# Side-chain swaps in a minibinder against ribosomal protein uS7

A phenylalanine near the end of the target chain presented its aromatic ring at a site otherwise rich in arginine and lysine. The target was bacterial small ribosomal subunit protein uS7, and the binder was a 63-residue minibinder with two helices joined by a loop. All structures and binding outcomes here were computed, with no affinity measurement behind them.

Target sequence: MPRKGHVRKRETQPDTKFGNTVLTKFINKVMLDGKKSTAESIVYEALDKAGEKLGVQAVEVFEKAMENVKPLVEVRSRRVGGATYQVPVEVAPARAQALAIRWIINFSRGKKGMPMADRLSREFIDAYKGEGSSMKKREDTHKMAEANRAFAHYRW

Starting binder sequence: GKEEEKIIKRIKELIEEHAEFLDEMEKKYGGDYVKNFEKVDKEDNIYKKKILKLFEELKKLEQ

In silico complex, binder last:
Amino acid sequence: MPRKGHVRKRETQPDTKFGNTVLTKFINKVMLDGKKSTAESIVYEALDKAGEKLGVQAVEVFEKAMENVKPLVEVRSRRVGGATYQVPVEVAPARAQALAIRWIINFSRGKKGMPMADRLSREFIDAYKGEGSSMKKREDTHKMAEANRAFAHYRW
Amino acid sequence: GKEEEKIIKRIKELIEEHAEFLDEMEKKYGGDYVKNFEKVDKEDNIYKKKILKLFEELKKLEQ
């Protein structure tokens, strides 16, 4: 795509197995040391295992897990006159996607004593069901936003 | 009362510390956290949990 502005955005290709652009972004974030083919194998194995256990298509596991984990609101810090406040803000779609990817990968890596494909598979299964560490992170993010909204109310 | 004021002060301190931590992580790593992704999220979560706990304590005192 030709560019005429001062910011150039690289187009993300669909993944080679399911044709899903978001899954490509997920695979790229799993990748370490530039080993994309290894990351692809790990992610595809994880989704295939999760799909088999859940009785659904592997790509459906990914899509539902992502949709479940995406946060709707978060807090951002804002400095006013030397004081710092937390402000509830709605999460833009692109950021919600990035956060969901980040959380699923991070919590999967925290699972010790098994191959990465198994770590991801377990986190995908849990997220698909609306459970697990990624879902708890989403819930805590929302709780922080609600607490800050309520806190402002009770101070007056 | 005095208990509420202590909790409010602690919440404000943690909010400032949390904001400073996030500023340092953005400065150090920018938008690419791949190498330190887990550590940043872990510390971020610790701050948020501490702040949430204090919000709940404050709410109980205001009942």

Each design was compared with the parent sequence, meaning the best design up to that point.

## 1. I15T and I51R

Binder Ile15, in helix 1, lay against target strand residues Thr84, Tyr85 and Gln86, while binder Ile51, in helix 2, rested on target Met144. With I15T and I51R, the design ranked far worse and could not be placed reliably on the target. Both swaps made nonpolar contact residues more polar, so either could have been responsible.

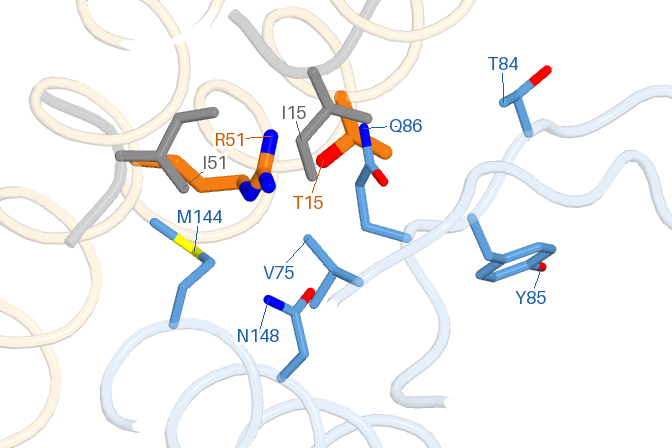
I15T and I51R near target Thr84, Tyr85, Gln86 and Met144, with old side chains gray, new ones orange and target residues blue. Each close-up shows one of several predicted models, with close polar atoms joined by dashes; the description keeps to bonds found in a majority of the models.

## 2. N45E

N45E replaced a helix 2 asparagine that only grazed target Lys137. The swap was predicted to strengthen binding. Glu45 lay along that lysine and formed a salt bridge with it, probably helped by its longer reach and negative charge. This design became the parent sequence.

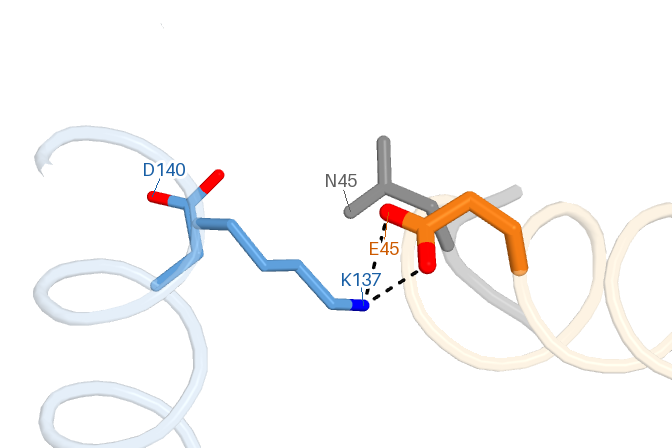
N45E beside target Lys137 and Asp140.

## 3. V34D

In the binder's loop, V34D changed a valine in faint contact with target Lys29. Predicted binding was weaker. Asp34 merely brushed target Arg102, which lost its salt bridge to binder Asp41, and binder Leu52 and Phe55 lost some contact. These losses may have outweighed new contacts from binder Tyr47 to target Gln86 and Met144.

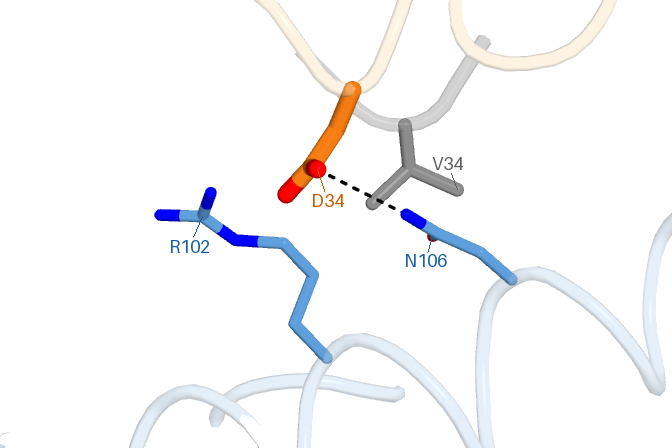
V34D near target Arg102 and Asn106, with the old binder laid onto the new pose.

## 4. I15L and A19M

I15L reshaped the side chain covering target Thr84, Tyr85 and Gln86, and A19M enlarged one that just reached target Ser77, Arg79 and Thr84. The design ranked worse. Met19 made those light contacts fuller, Leu15 now met target Gln86 and Phe151, and binder His18 gained a hydrogen bond to that glutamine. The contacts did not readily explain the decline.

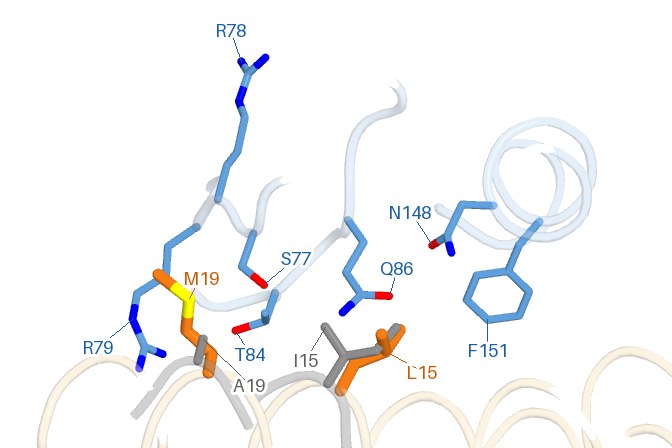
I15L and A19M among target Ser77, Arg79, Thr84, Gln86 and Phe151.

## 5. E20D and L52V

E20D shortened a helix 1 glutamate at the edge of target Arg79, and L52V shortened a helix 2 leucine seated on target Asp140, Lys143 and Met144. Predicted binding was far weaker, and no dependable arrangement of the complex emerged. Lost reach at either position was a plausible cause.

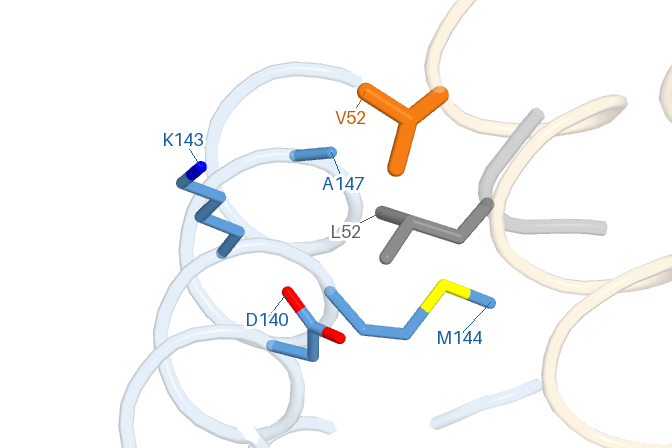
L52V with target Asp140, Lys143, Met144 and Ala147.

## 6. D32F and V34D

D32F and V34D both fell in the binder's loop, where Asp32 had no lasting target contact and Val34 skimmed target Lys29. The design ranked about the same, and the parent sequence was kept. Neither new side chain engaged the target steadily, which may explain the indifference, although binder Phe37 left target Arg102 and binder Lys48 left target Met144.

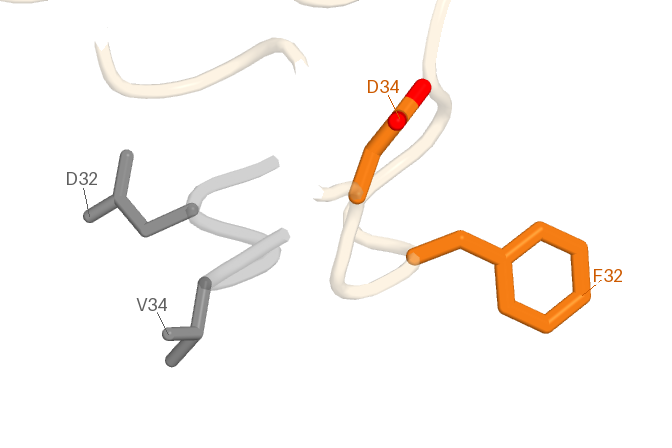
V34D and D32F, with the old binder laid onto the new pose and no target residue close enough to draw.

## 7. D32F and E45T

Here D32F, at the unengaged loop position, accompanied E45T, which replaced the glutamate paired with target Lys137. Together they were predicted to weaken binding greatly. The binder's placement was uncertain, leaving no new contacts to read. Losing the salt bridge may have contributed, but the effects of the swaps could not be separated.

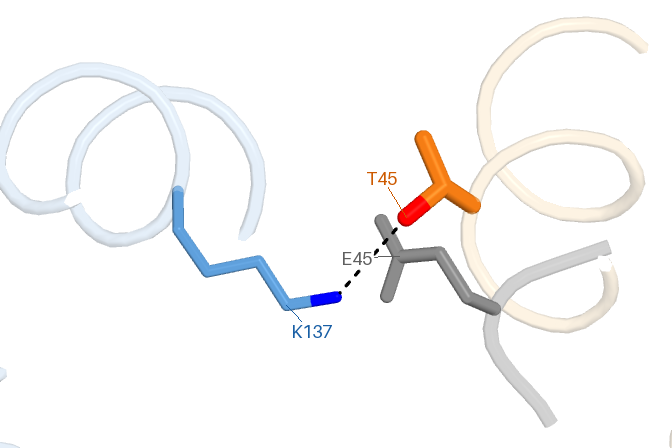
E45T next to target Lys137.

## 8. L52V

L52V was made alone, at the leucine lying across target Asp140, Lys143 and Met144. This design ranked far worse, with no reliable binding arrangement. The swap was therefore enough to account for design 5. Valine is shorter and less favorable in helices than leucine, so it may have fallen short of the target surface or unsettled helix 2.

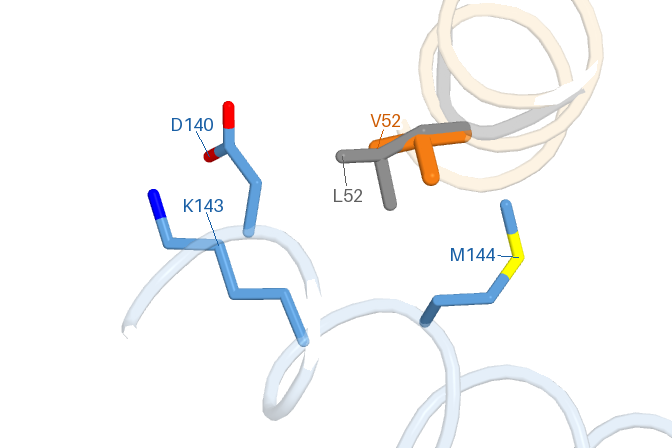
L52V near target Asp140, Lys143 and Met144, with the variant laid onto the earlier design's pose.

## 9. D23I and E45T

D23I and E45T each removed a salt-bridging acid: binder Asp23, in helix 1, had paired with target Arg79, and binder Glu45 with target Lys137. Predicted binding was far stronger, and both swaps entered the parent sequence.

Ile23 settled against target Ser77 and Arg79, while Thr45 held target Lys137 by a hydrogen bond. In helix 1, Ile15 traded target Thr84 for Phe151, and binder His18 and Ala19 engaged target Gln86. Arginine offers a hydrocarbon stem as well as a charge, which may have suited isoleucine. Neither swap could take sole credit, and the contrast with design 7 showed that E45T fared very differently with different partners.

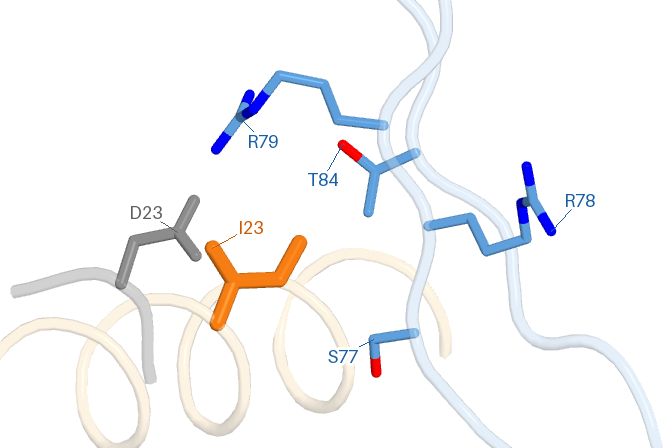
D23I beside target Ser77, Arg78, Arg79 and Thr84.

## 10. F55K

F55K put lysine in place of the helix 2 ring that rested on target Ala147 and Phe151. The swap was predicted to weaken binding sharply, and the complex had no trustworthy geometry. In this parent sequence, a flexible, charged side chain apparently could not stand in for the ring on that nonpolar patch.

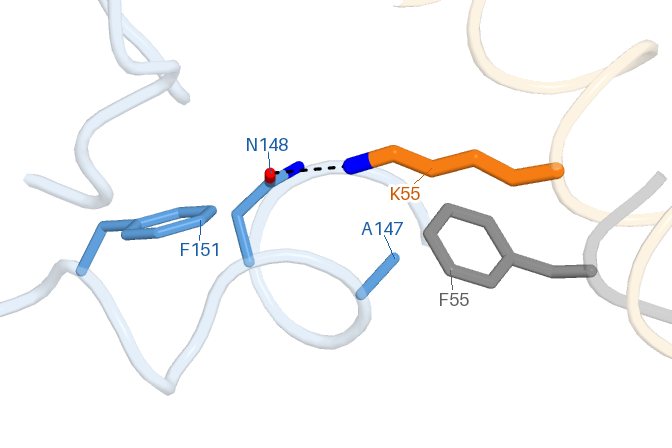
F55K facing target Ala147, Asn148 and Phe151.

## 11. V34D and L52A

V34D altered the loop valine lightly touching target Lys29 and Arg102, while L52A trimmed the leucine on target Asp140, Lys143 and Met144. The pair ranked far worse. Asp34 gained a salt bridge to target Lys29 and a hydrogen bond to target Asn106, but Ala52 made no lasting contact. Given design 8, the missing leucine was a likely contributor, though V34D had also been unfavorable alone.

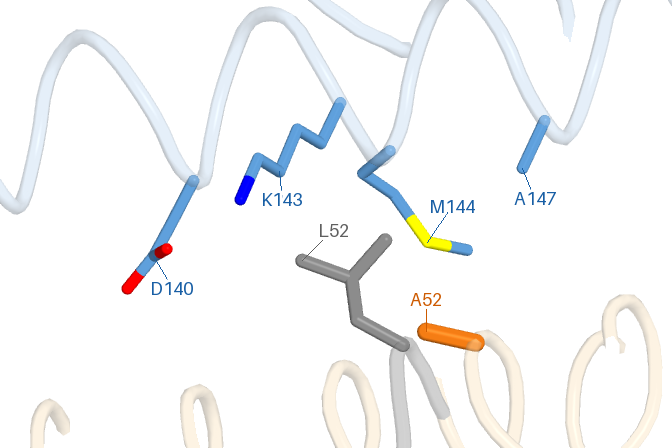
L52A opposite target Asp140, Lys143, Met144 and Ala147.

## 12. L22F and L58H

L22F enlarged a helix 1 leucine that grazed target Ser77 and Gln86, and L58H replaced a helix 2 leucine lying on target Tyr154. Predicted binding was much weaker. The binder shifted, and neither new ring held the target. Binder Lys12 and Ile15 lost target Phe151, and binder His18 lost its hydrogen bond to target Gln86, suggesting a disturbance well beyond the swapped positions.

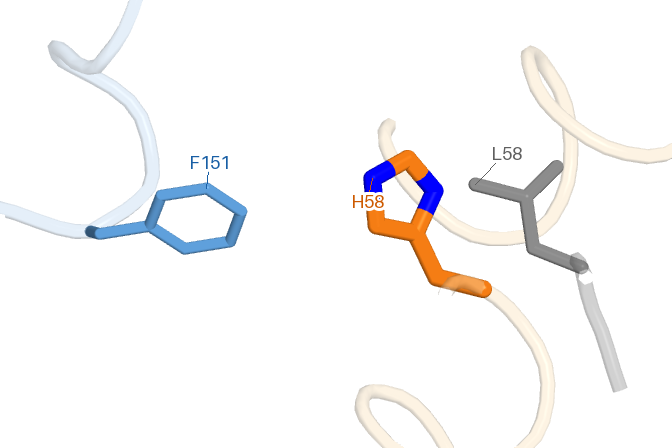
L58H near target Phe151, with the old binder laid onto the new pose.

## 13. F37A and K49N

In helix 2, F37A removed a ring nestled among target Leu99, Arg102, Trp103 and Asn106, and K49N changed a lysine that hardly reached target Asp140. The design ranked far worse. Ala37 made only a backbone hydrogen bond to target Asn106, and Asn49 brushed target Lys136 and Asp140. Loss of the broad aromatic contact seemed a likely cause, although it was not tested alone.

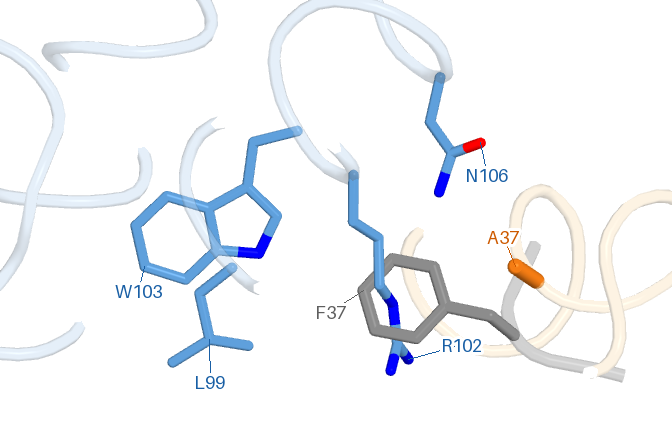
F37A among target Leu99, Arg102, Trp103 and Asn106.

## 14. V34D and K48L

V34D, at the valine skimming target Lys29 and Arg102, was combined with K48L in helix 2. Binder Lys48 had touched target Met144 and hydrogen-bonded to target Thr141, but sat near the like charge of target Lys137. The design ranked better and became the parent sequence.

Leu48 lay against target Lys137, Asp140 and Met144, while Asp34 only grazed target Lys29. Binder Lys12 gained a hydrogen bond to the backbone of target Tyr154, binder Ile15 reached target Met144, and binder Asp32 paired with target Lys29. Trading charge repulsion for nonpolar contact may have helped, but K48L was not isolated.

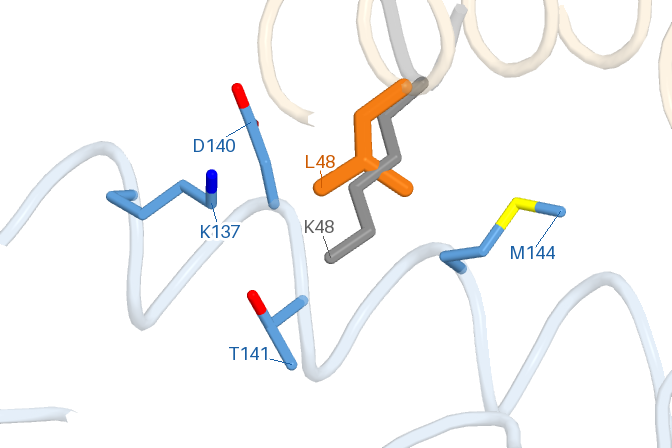
K48L with target Lys137, Asp140, Thr141 and Met144.

## 15. E4K

E4K reversed a charge early in helix 1, where the glutamate had no persistent target contact. Predicted binding was essentially unchanged, and the swap was not kept. Lys4 reached target Tyr154 and binder Leu58 met target Phe151, but these additions at the edge of the interface apparently counted for little.

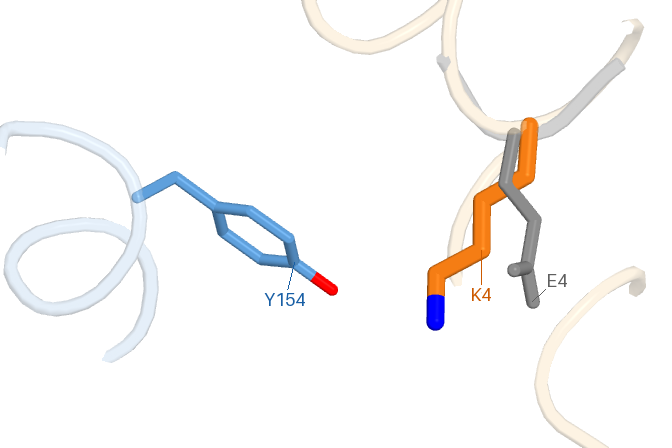
E4K beside target Tyr154.

## 16. Y33S

Y33S removed a ring in the binder's loop that leaned on target Arg102. The swap was predicted to weaken binding. Ser33 hydrogen-bonded to that arginine and binder Asp34 gained a salt bridge to target Lys29, but binder Ile15, Ala19 and Glu20 lost contacts. The broad tyrosine ring probably steadied the binder better than a small polar group could.

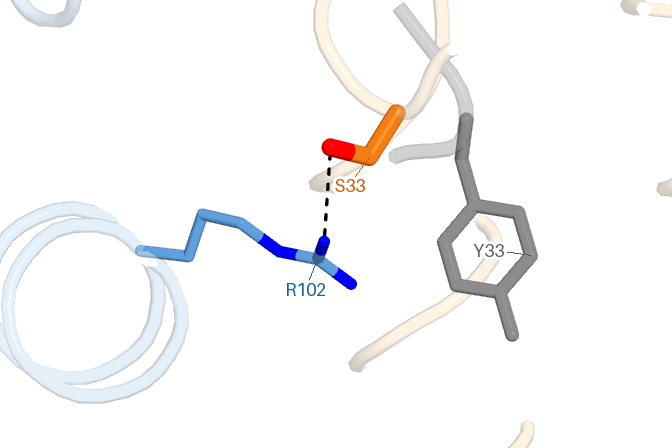
Y33S next to target Arg102.

## 17. F55L

F55L exchanged the ring on target Ala147 and Phe151 for a smaller side chain that was still nonpolar. The design ranked worse. Leu55 scarcely reached either residue, and a new backbone hydrogen bond between binder Asp41 and target Lys137 evidently did not compensate. Size or shape seemed to matter here beyond hydrophobicity.

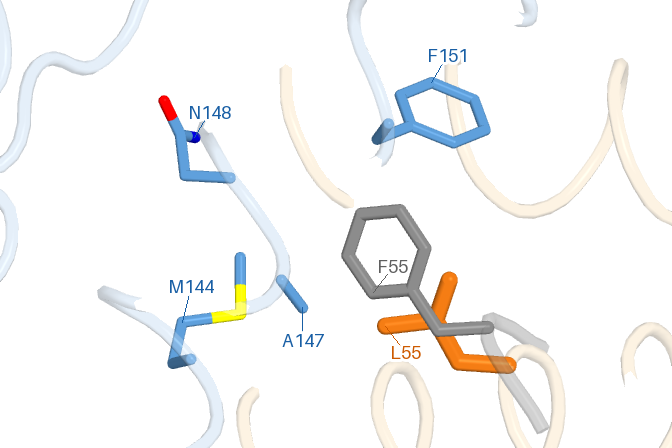
F55L near target Met144, Ala147, Asn148 and Phe151.

## 18. I46E

I46E placed an acid at a helix 2 position with no sustained target contact. The ranking held about level, and the parent sequence stayed. Glu46 did not engage the target either, so the position probably tolerated the charge because it lay outside the interface.

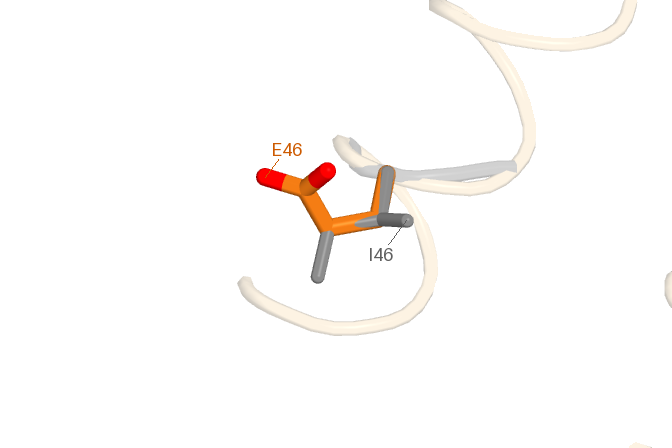
I46E, with no target residue close enough to draw.

## 19. T45E and F55K

T45E restored glutamate where threonine hydrogen-bonded to target Lys137, and F55K replaced the ring on target Ala147 and Phe151. Predicted binding was about the same, and neither swap was carried forward.

The binder shifted, with Glu45 forming a salt bridge to target Lys136 and Lys55 lying against target Phe151. Binder Phe37 left target Lys29 and gained target Trp103 and Asn106. This repositioning may have accommodated the lysine that fared so poorly in design 10, but both the parent sequence and the accompanying swap differed.

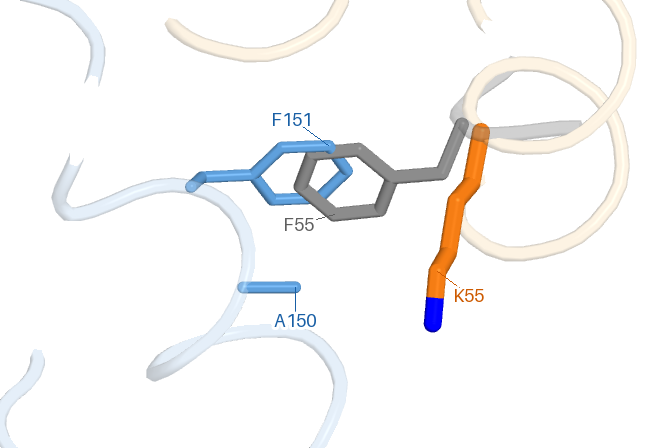
F55K near target Ala150 and Phe151, with the old binder laid onto the new pose.

## The final design

Design 14 was the best overall and ranked far better than the start, with a confidently predicted interface. It carried D23I, V34D, N45T (by way of glutamate) and K48L.

Final binder sequence: GKEEEKIIKRIKELIEEHAEFLIEMEKKYGGDYDKNFEKVDKEDTIYLKKILKLFEELKKLEQ

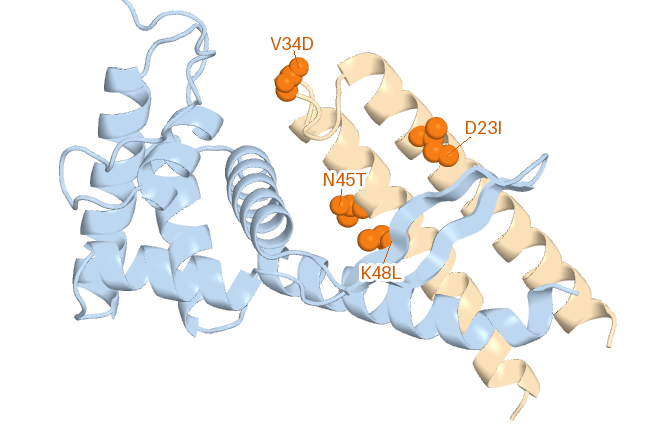
The whole final complex, with the target pale blue, the binder pale orange and side chains that differ from the start as orange spheres.

## What this target wants from a binder

The predictions favored nonpolar coverage of the target helix from Lys137 to Phe151, supplied by binder Ile8, Ile11, Ile15, Leu48, Ile51, Leu52 and Phe55. The clearest preference was for leucine at binder position 52, where every design with a shorter side chain ranked far worse. At position 55, phenylalanine outranked leucine, and lysine was tolerated only in a shifted complex. Around target Arg102, the predictions favored aromatic rings, at binder Tyr33 and probably Phe37.

Charge matching on this basic surface was favored only in places. Binder Glu20, Glu26, Asp32, Glu38, Asp41 and Asp44 formed salt bridges in the final model, and position 45 suited a polar partner for target Lys137, either glutamate or threonine depending on context. Yet isoleucine at binder position 23, beside target Arg79, and leucine at 48, beside target Lys137, each belonged to a pair of swaps that ranked better.

The predictions argued against shrinking the large nonpolar contact residues or making binder positions 15 and 51 polar together. They showed no benefit from charge changes at the unengaged binder positions 4 and 46.